A nanobody against a Bacillaceae recombinase family protein

The surface this nanobody covers on its target, a recombinase family protein from Bacillaceae, centres on a loop running from the end of a helix into a strand, with the target's N-terminal segment alongside. It offers hydrophobic side chains, exposed backbone and several glutamates.

Target sequence: MFRQLKLAVGYIRTASLETDVENIVRLKQERISRYCTTRSILIEEIIVDRGSSGLSPLVMRIGGGMLIDYIMKGETDCIVVHHLFELSRDIEELHCLLKIFKEKGITLIDLSILDSEKML

Starting nanobody: EVQLVESGGGLVQPGGSLRLSCAASGGPFKSHIDGWFRQAPGKEREFVAAISWSRDSMAYADSVKGRFTISADNSKNTAYLQMNSLKPEDTAVYYCAKRESPRLGDWGQGTLVTVSS

A model of the two together, with the target as the first chain:
């Protein structure tokens, strides 16, 4: 029984036009790691889709397909992203994903919301 | 079939230290997650510590933070739990678990840790 252990998968997508992709990926990975460490959440994986369109279906991205696998097999308790739009910029897809997360008991952590709340 | 063997338990005085080992054999080993759990008499098994060594990520129960350290040696398929500043409340049978699928993994038979005067 692993009820007291929370497992997380981080997901990062960088836009196609990013000029400093590896530094951005590193900083995003560090932010996800800090969030999880302070809350005793174990990171299983941080998945990165470099230079990928948010309008392409998540399942069709190499990393996105891996993330879908974690979700459907019930292999994660949390998904951590810097912004919801890293998952998808397609609003219909986002609503579908959020519904699936709720049905599977997966917590979505959107770090951009947490940062905004601190500023208020 | 994967076999897990815990070792390193024993009797120790409060404030003392012990190092537990969890040797895995029988592979193949797909999992990157090793965990330690414990069960005191009459209580439910509780989480102690876990490590994902592919991501170098660790998690600890609040009751052991700052006192216990989990580590792993991938070349030996062995996970370790360094237990410092032990308290009588840490008395329990300690189990390791290896996640061979993303779900629950196999358990070892346990090693007894007794912290007493």
């Amino acid at each position: 029984m692993f009820r007291q252990l929370k497992l997380a998968v981080g997901y990062i997508r960088t836009a196609s036009l990013e000029t400093d992709v590896e530094n951005i990926v590193r900083l995003k990975q560090e932010r996800i790691s800090r969030y999880c460490t302070t809350r005793s959440i174990l990171i299983e994986e941080i998945i990165v889709d470099r230079g990928s369109s948010g309008l392409s279906p998540l399942v069709m991205r190499i990393g996105g397909g891996m993330l879908i696998d974690y979700i459907m097999k019930g292999e994660t308790d949390c998904i951590v992203v810097h912004h919801l739009f890293e998952l998808s910029r397609d609003i219909e897809e986002l609503h579908c994903l959020l519904k699936i997360f709720k049905e599977k008991g997966i917590t979505l952590i959107d770090l951009s919301i947490l940062d905004s709340e601190k500023m208020l | 079939e994967v076999q897990l063997v815990e070792s390193g338990g024993g009797l120790v005085q409060p404030g003392g230290s012990l190092r537990l080992s969890c040797a895995a054999s029988g592979g193949p080993f797909k999992s990157h997650i090793d965990g330690w759990f414990r069960q005191a008499p009459g209580k439910e098994r509780e989480f102690v510590a876990a490590i994902s060594w592919s991501r170098d990520s660790m998690a600890y129960a609040d009751s052991v933070k700052g006192r216990f350290t989990i580590s792993a040696d991938n070349s030996k398929n062995t996970a370790y739990l360094q237990m410092n500043s032990l308290k009588p409340e840490d008395t329990a049978v300690y189990y390791c678990a290896k996640r061979e699928s993303p779900r629950l993994g196999d358990w070892g038979q346990g090693t007894l840790v007794t912290v007493s005067s």

Numbering is sequential along each chain and follows no antibody scheme. All structures and binding effects here are computed rather than measured, so they may be mistaken.

At the start, the binder's CDR2 lies along target S40 and L42 to I46, its framework residues F37 and F47 cover target F2, Q4 and L5, and its CDR3 reaches target E44. Each round makes swaps in the reference, meaning the best binder so far.

Round 1 is A59→P + A97→R + R99→K. In CDR2, A59 rests on target S40 and L42. In CDR3, A97 grazes target F2, while R99 lies against L7 and forms a salt bridge with E44. Introduce these swaps and what you get is a large decline in predicted binding, so the reference stays. The variant cannot be placed reliably on the target. Proline may distort CDR2, or arginine may crowd target F2, but the effects cannot be separated.

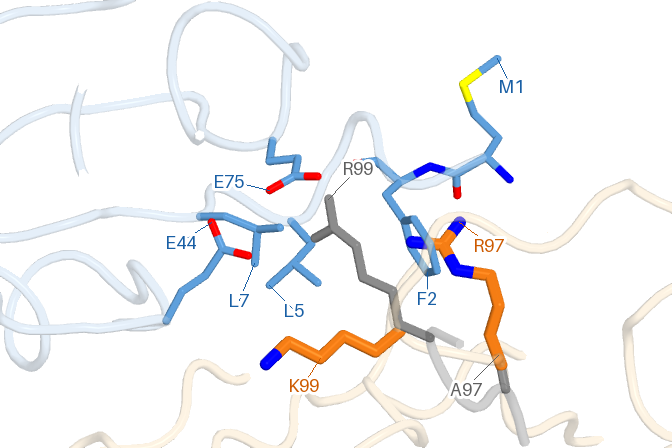
R99→K and A97→R laid onto the reference pose, with old side chains gray, new ones orange, and target M1, F2, L5, L7, E44 and E75 blue. Here and below, any dashes link polar atoms that lie close in one sampled model; the description keeps to bonds found in a majority of the models.

Round 2 is S52→T + A59→L + L104→I. S52 touches target L42 and hydrogen-bonds to the I43 backbone, A59 sits on target S40 and L42, and L104 in CDR3 brushes target M1 and F2. As far as binding the target goes, the set is predicted to be detrimental, and it is dropped. The new contacts are uncertain, though extra bulk at 52 or 59 could push CDR2 off the target loop.

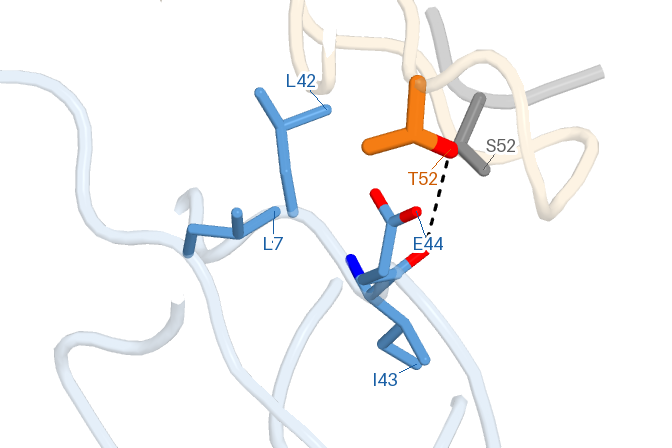
S52→T beside target L7, L42, I43 and E44.

Round 3 is S52→N + S57→N. Both CDR2 serines hydrogen-bond to the backbone of target I43. There is reason to expect that the pair makes binding much stronger, and this becomes the reference. N52 keeps its backbone bond. N57 bonds to target T37 and the backbone of I41 and I43, while lying against L42 and I43. An amide reaches farther than a hydroxyl and has separate donor and acceptor groups, which probably suits this exposed backbone. The new bonds belong to N57, but neither swap is tested alone.

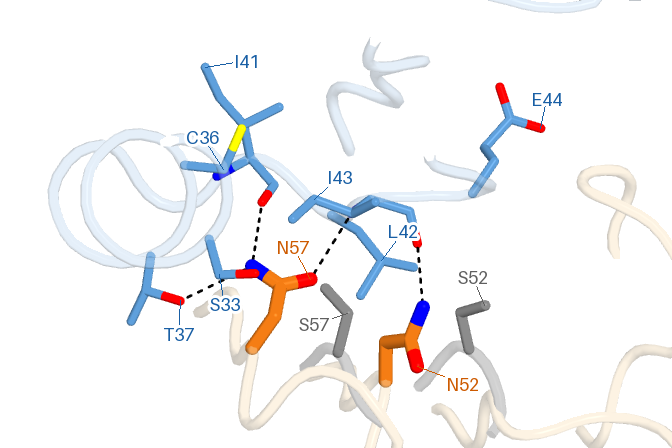
S52→N and S57→N with target T37 and I41 to E44.

Round 4 is R55→K + D56→F, also in CDR2. R55 leans on target I46, and D56 just reaches target T37. Computed against the reference, the outcome is flat for binding, and neither swap is kept. K55 retains the I46 contact, forms a salt bridge with target E45 and bonds through its backbone to target S33, while F56 hardly engages. An exposed salt bridge may only repay the cost of shedding water.

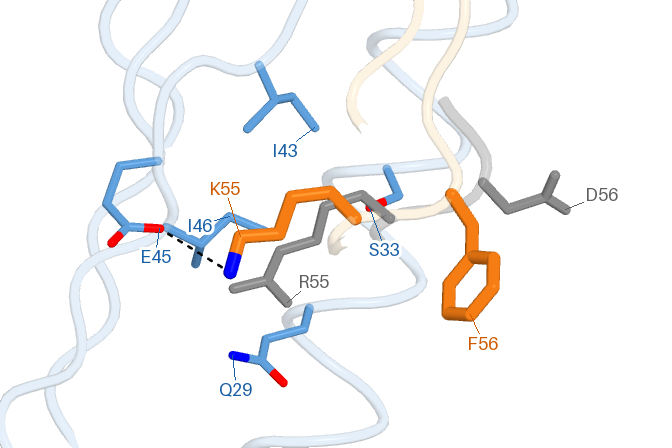
R55→K and D56→F near target S33, I43, E45 and I46.

Round 5 is A59→R alone, replacing a methyl group that sits against target S40. With this swap introduced, predicted affinity falls sharply, and alanine stays. No dependable bound arrangement emerges. The likely reading is that the chains approach too closely here to admit a long, charged side chain.

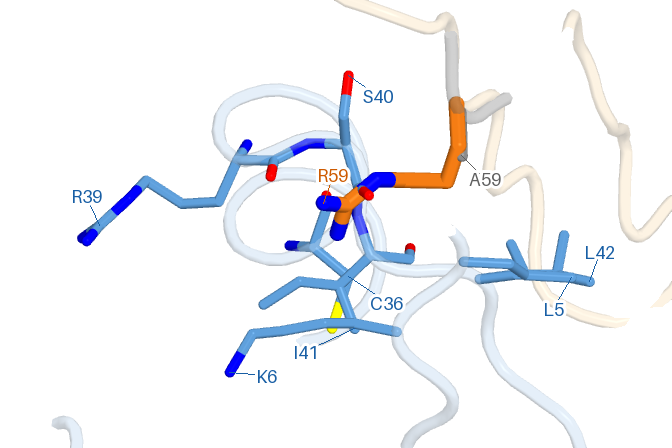
A59→R laid onto the reference pose, near target L5, C36 and R39 to L42.

Round 6 tries A59→N at the same contact with target S40. Introduce asparagine and what you get is a steep decline in modelled binding, so it too is discarded. Again the pose is unresolved. Since even a modest, neutral side chain fares badly, the site seems to need something small and nonpolar.

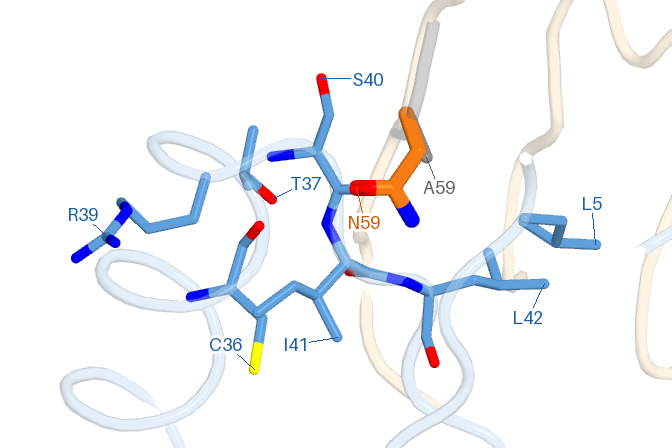
A59→N laid onto the reference pose, near target L5, T37, S40 and L42.

Round 7 is R55→F, replacing the arginine that leans on target I46. As far as predicted binding goes, the swap is beneficial, and it joins the reference. F55 lies across target I43, E45 and I46, and its backbone bonds to target S33. Nearby, binder D56 gains a backbone bond to S33, and binder M58 and A59 settle against target T37 and L42, respectively. Lysine also made the S33 bond without a gain, so the ring's coverage of the isoleucines is the likelier cause.

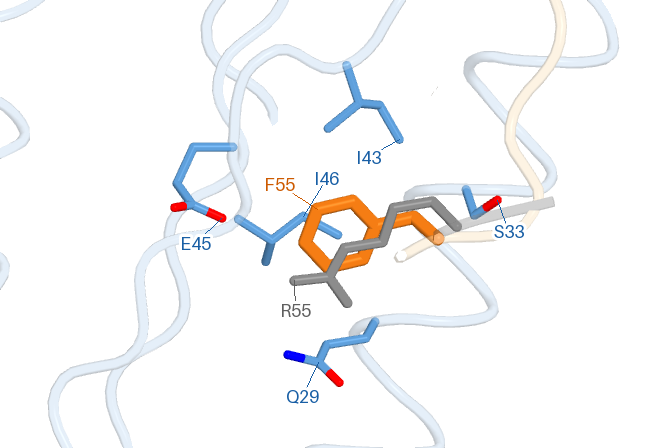
R55→F with target Q29, S33, I43, E45 and I46.

Round 8 is S101→G + P102→H + R103→T, at CDR3 positions with no lasting hold on the target. There is reason to expect that binding becomes neither stronger nor weaker, and the reference stands. H102 meets target Y70 and binder A59 picks up target I41, but G101 and T103 remain free. The histidine contact may be too peripheral to matter.

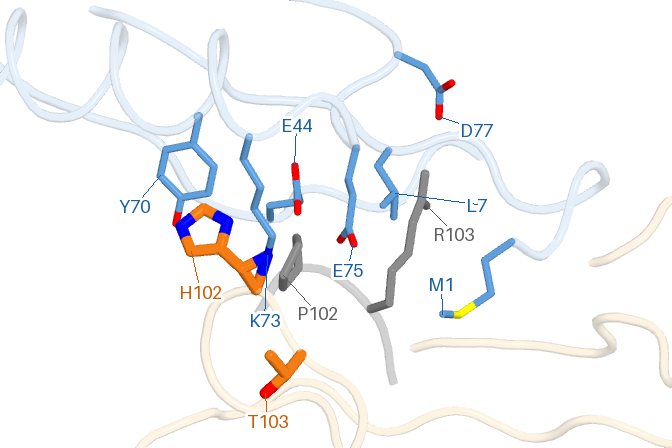
P102→H and R103→T near target E44, Y70, K73 and E75.

Round 9 is P102→N, replacing a proline that has no consistent partner on the target. Computed against the reference, binding comes out flat, so proline remains. N102 finds no partner either, which probably explains the result. Binder I33 loses its contact with target L42 at no evident cost.

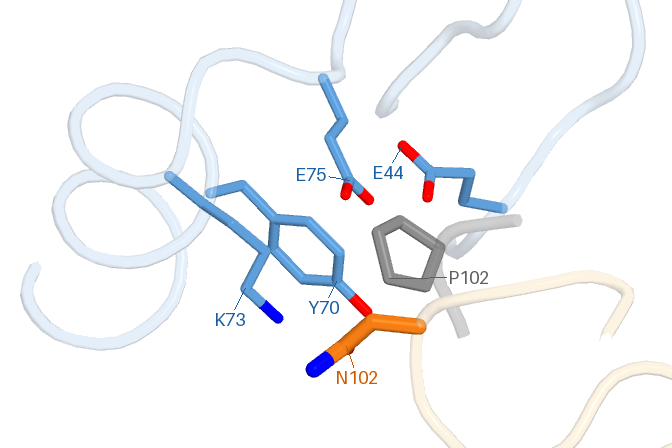
P102→N with target E44, Y70, K73 and E75.

Round 10 takes P102→H by itself, at that same unengaged proline. With histidine introduced, modelled affinity holds steady, and the reference is unchanged. H102 rests on target Y70 and hydrogen-bonds to K73. A bond to a flexible surface lysine competes with water, so it plausibly earns little.

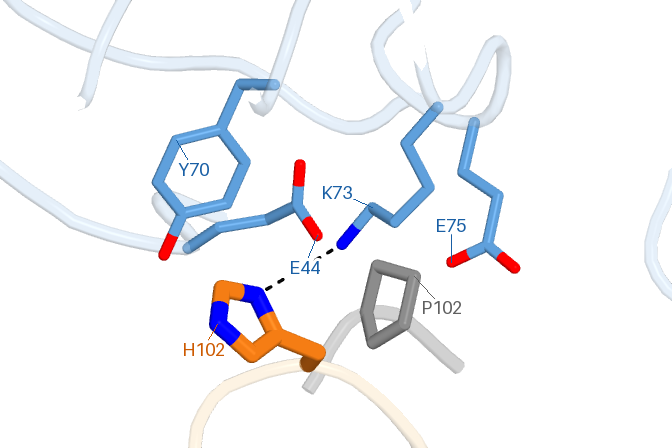
P102→H with target E44, Y70, K73 and E75.

Round 11 is F55→I + N57→D + A59→E. F55 covers target I43, E45 and I46, N57 bonds to target T37 and the loop backbone, and A59 touches target S40 and L42. Introduce all three and what you get is a large predicted decline in binding, and none is kept. The model offers no trustworthy pose. Aspartate lacks the amide's donor, glutamate may overfill position 59, and isoleucine gives up the ring, so any of them could contribute.

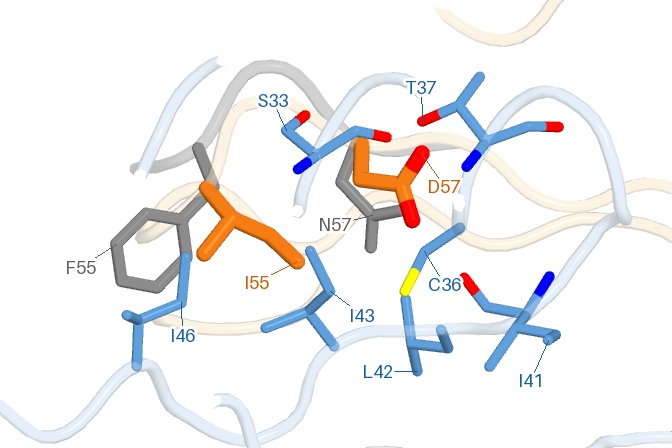
N57→D and F55→I laid onto the reference pose, with target S33, T37, I41, I43 and I46.

Round 12 is N52→T + N57→D + R103→Y. Both asparagines bond to the target loop's backbone, whereas R103 makes no stable contact. For binding the target, the combination is predicted to be highly detrimental, and it is set aside. Its placement is too uncertain to read contacts from. Losing both amides is the natural suspect, especially as charged aspartate cannot donate a hydrogen bond to a backbone carbonyl.

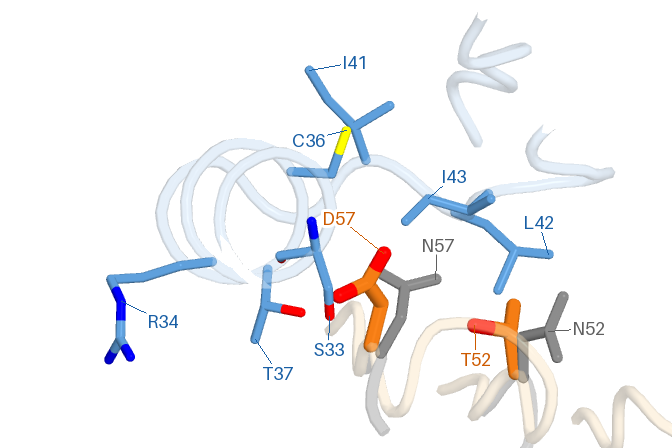
N57→D and N52→T laid onto the reference pose, with target T37, I41, L42 and I43.

Round 13 is N57→Q + S101→K + P102→Y. N57 bonds to target T37, I41 and I43, while the two CDR3 residues are largely free. There is reason to expect much weaker binding, so the reference holds. Yet Q57 keeps the same partners, Y102 meets target D69 and Y70, and K101 skims E44 and Y70. Despite some gains elsewhere, the backbone bonds from binder F55 and D56 to target S33, and from binder M58 to target T37, disappear. The longer glutamine may lift CDR2 off the helix, although the CDR3 swaps could share the blame.

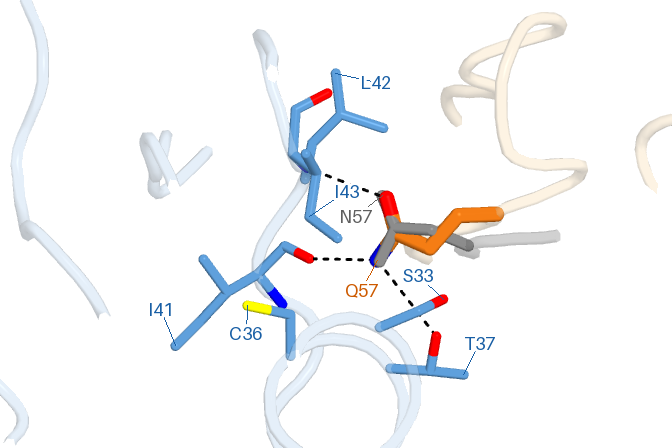
N57→Q with target S33, C36, T37 and I41 to I43.

Round 14 is S101→G, removing a side chain with no regular target contact. The computed outcome against the reference is flat for binding, and serine stays. G101 is equally detached, though binder L104 now rests on target M1. There is apparently little here for glycine to lose or gain.

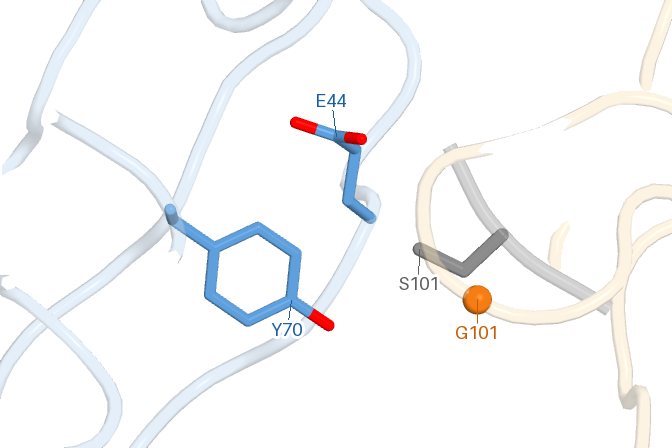
S101→G near target E44 and Y70.

Round 15 pairs S101→G + P102→H, again replacing residues without a firm target contact. With both introduced, expected affinity holds steady, and neither is carried forward. G101 stays free and H102 only brushes target E75. The histidine's shifting partners across rounds suggest that it has no well-defined site.

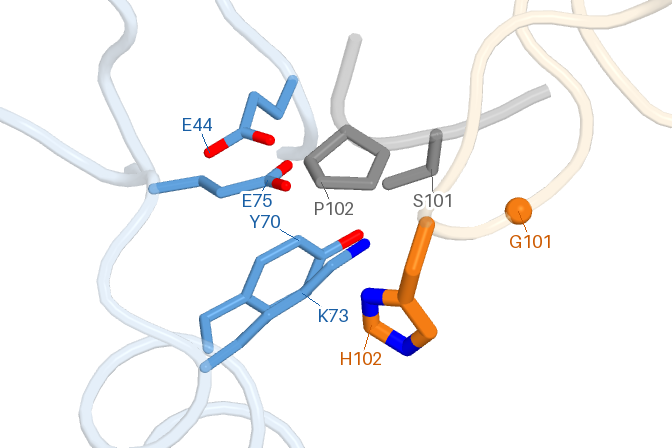
S101→G and P102→H near target E44, Y70, K73 and E75.

Round 16 is F55→Y + M58→T + R99→I. F55 covers target I43, E45 and I46, and M58 touches target T37 and bonds to it through its own backbone. R99 by now only grazes target M1, L7 and E44. Introduce these swaps and what you get is an improvement in predicted binding, making this the reference. Y55 keeps the ring's contacts and adds a hydrogen bond to the backbone of target I46. T58 retains the backbone bond but not the packing, and I99 lightly touches target L5 and L42. Binder S101 gains a bond to target E44, while binder D56 loses its bond to target S33. The tyrosine hydroxyl is a plausible contributor, but no variant isolates it.

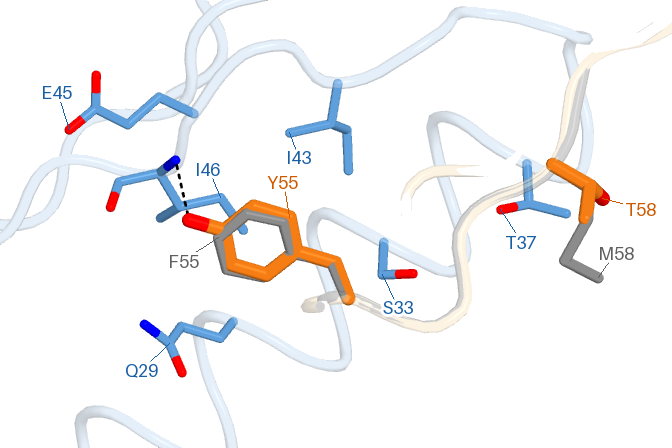
F55→Y and M58→T with target S33, T37, I43, E45 and I46.

The best design overall carries S52→N + R55→Y + S57→N + M58→T + R99→I. It is predicted to bind far better than the start, with a confidently modelled interface.

Its sequence: EVQLVESGGGLVQPGGSLRLSCAASGGPFKSHIDGWFRQAPGKEREFVAAINWSYDNTAYADSVKGRFTISADNSKNTAYLQMNSLKPEDTAVYYCAKIESPRLGDWGQGTLVTVSS

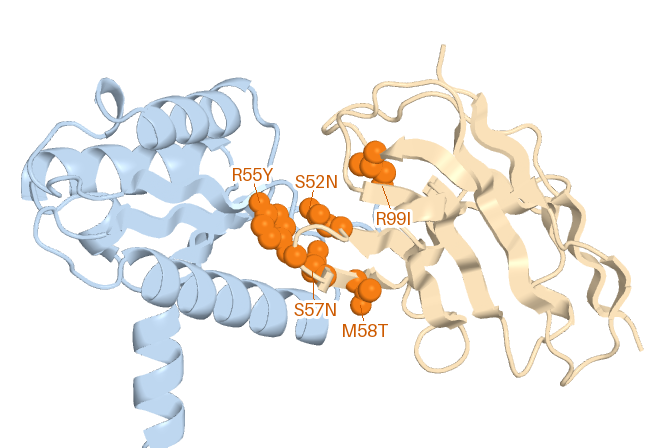
The whole final complex, with the target pale blue, the binder pale orange and the side chains that differ from the start as orange spheres.

The predictions favor a binder whose CDR2 fits closely along the target's helix end and loop. That means asparagines at binder positions 52 and 57 to pair with the backbone around target I43, an aromatic ring at 55 over target I43, E45 and I46, and alanine at 59 against target S40 and L42. Backbone bonds from binder 55, 58 and 60 to target S33, T37 and S40 support this fit. Binder F37, R45, F47, L104 and W107 surround target F2, though their individual importance is untested.

The predictions argue against anything larger than alanine at binder 59. Less directly, because these swaps come only in combinations, they disfavor threonine at 52 and aspartate or glutamine at 57. Binder positions 101 to 103 tolerate several swaps but reward none of those tried, so preserving the close CDR2 fit takes priority over adding contacts at the rim.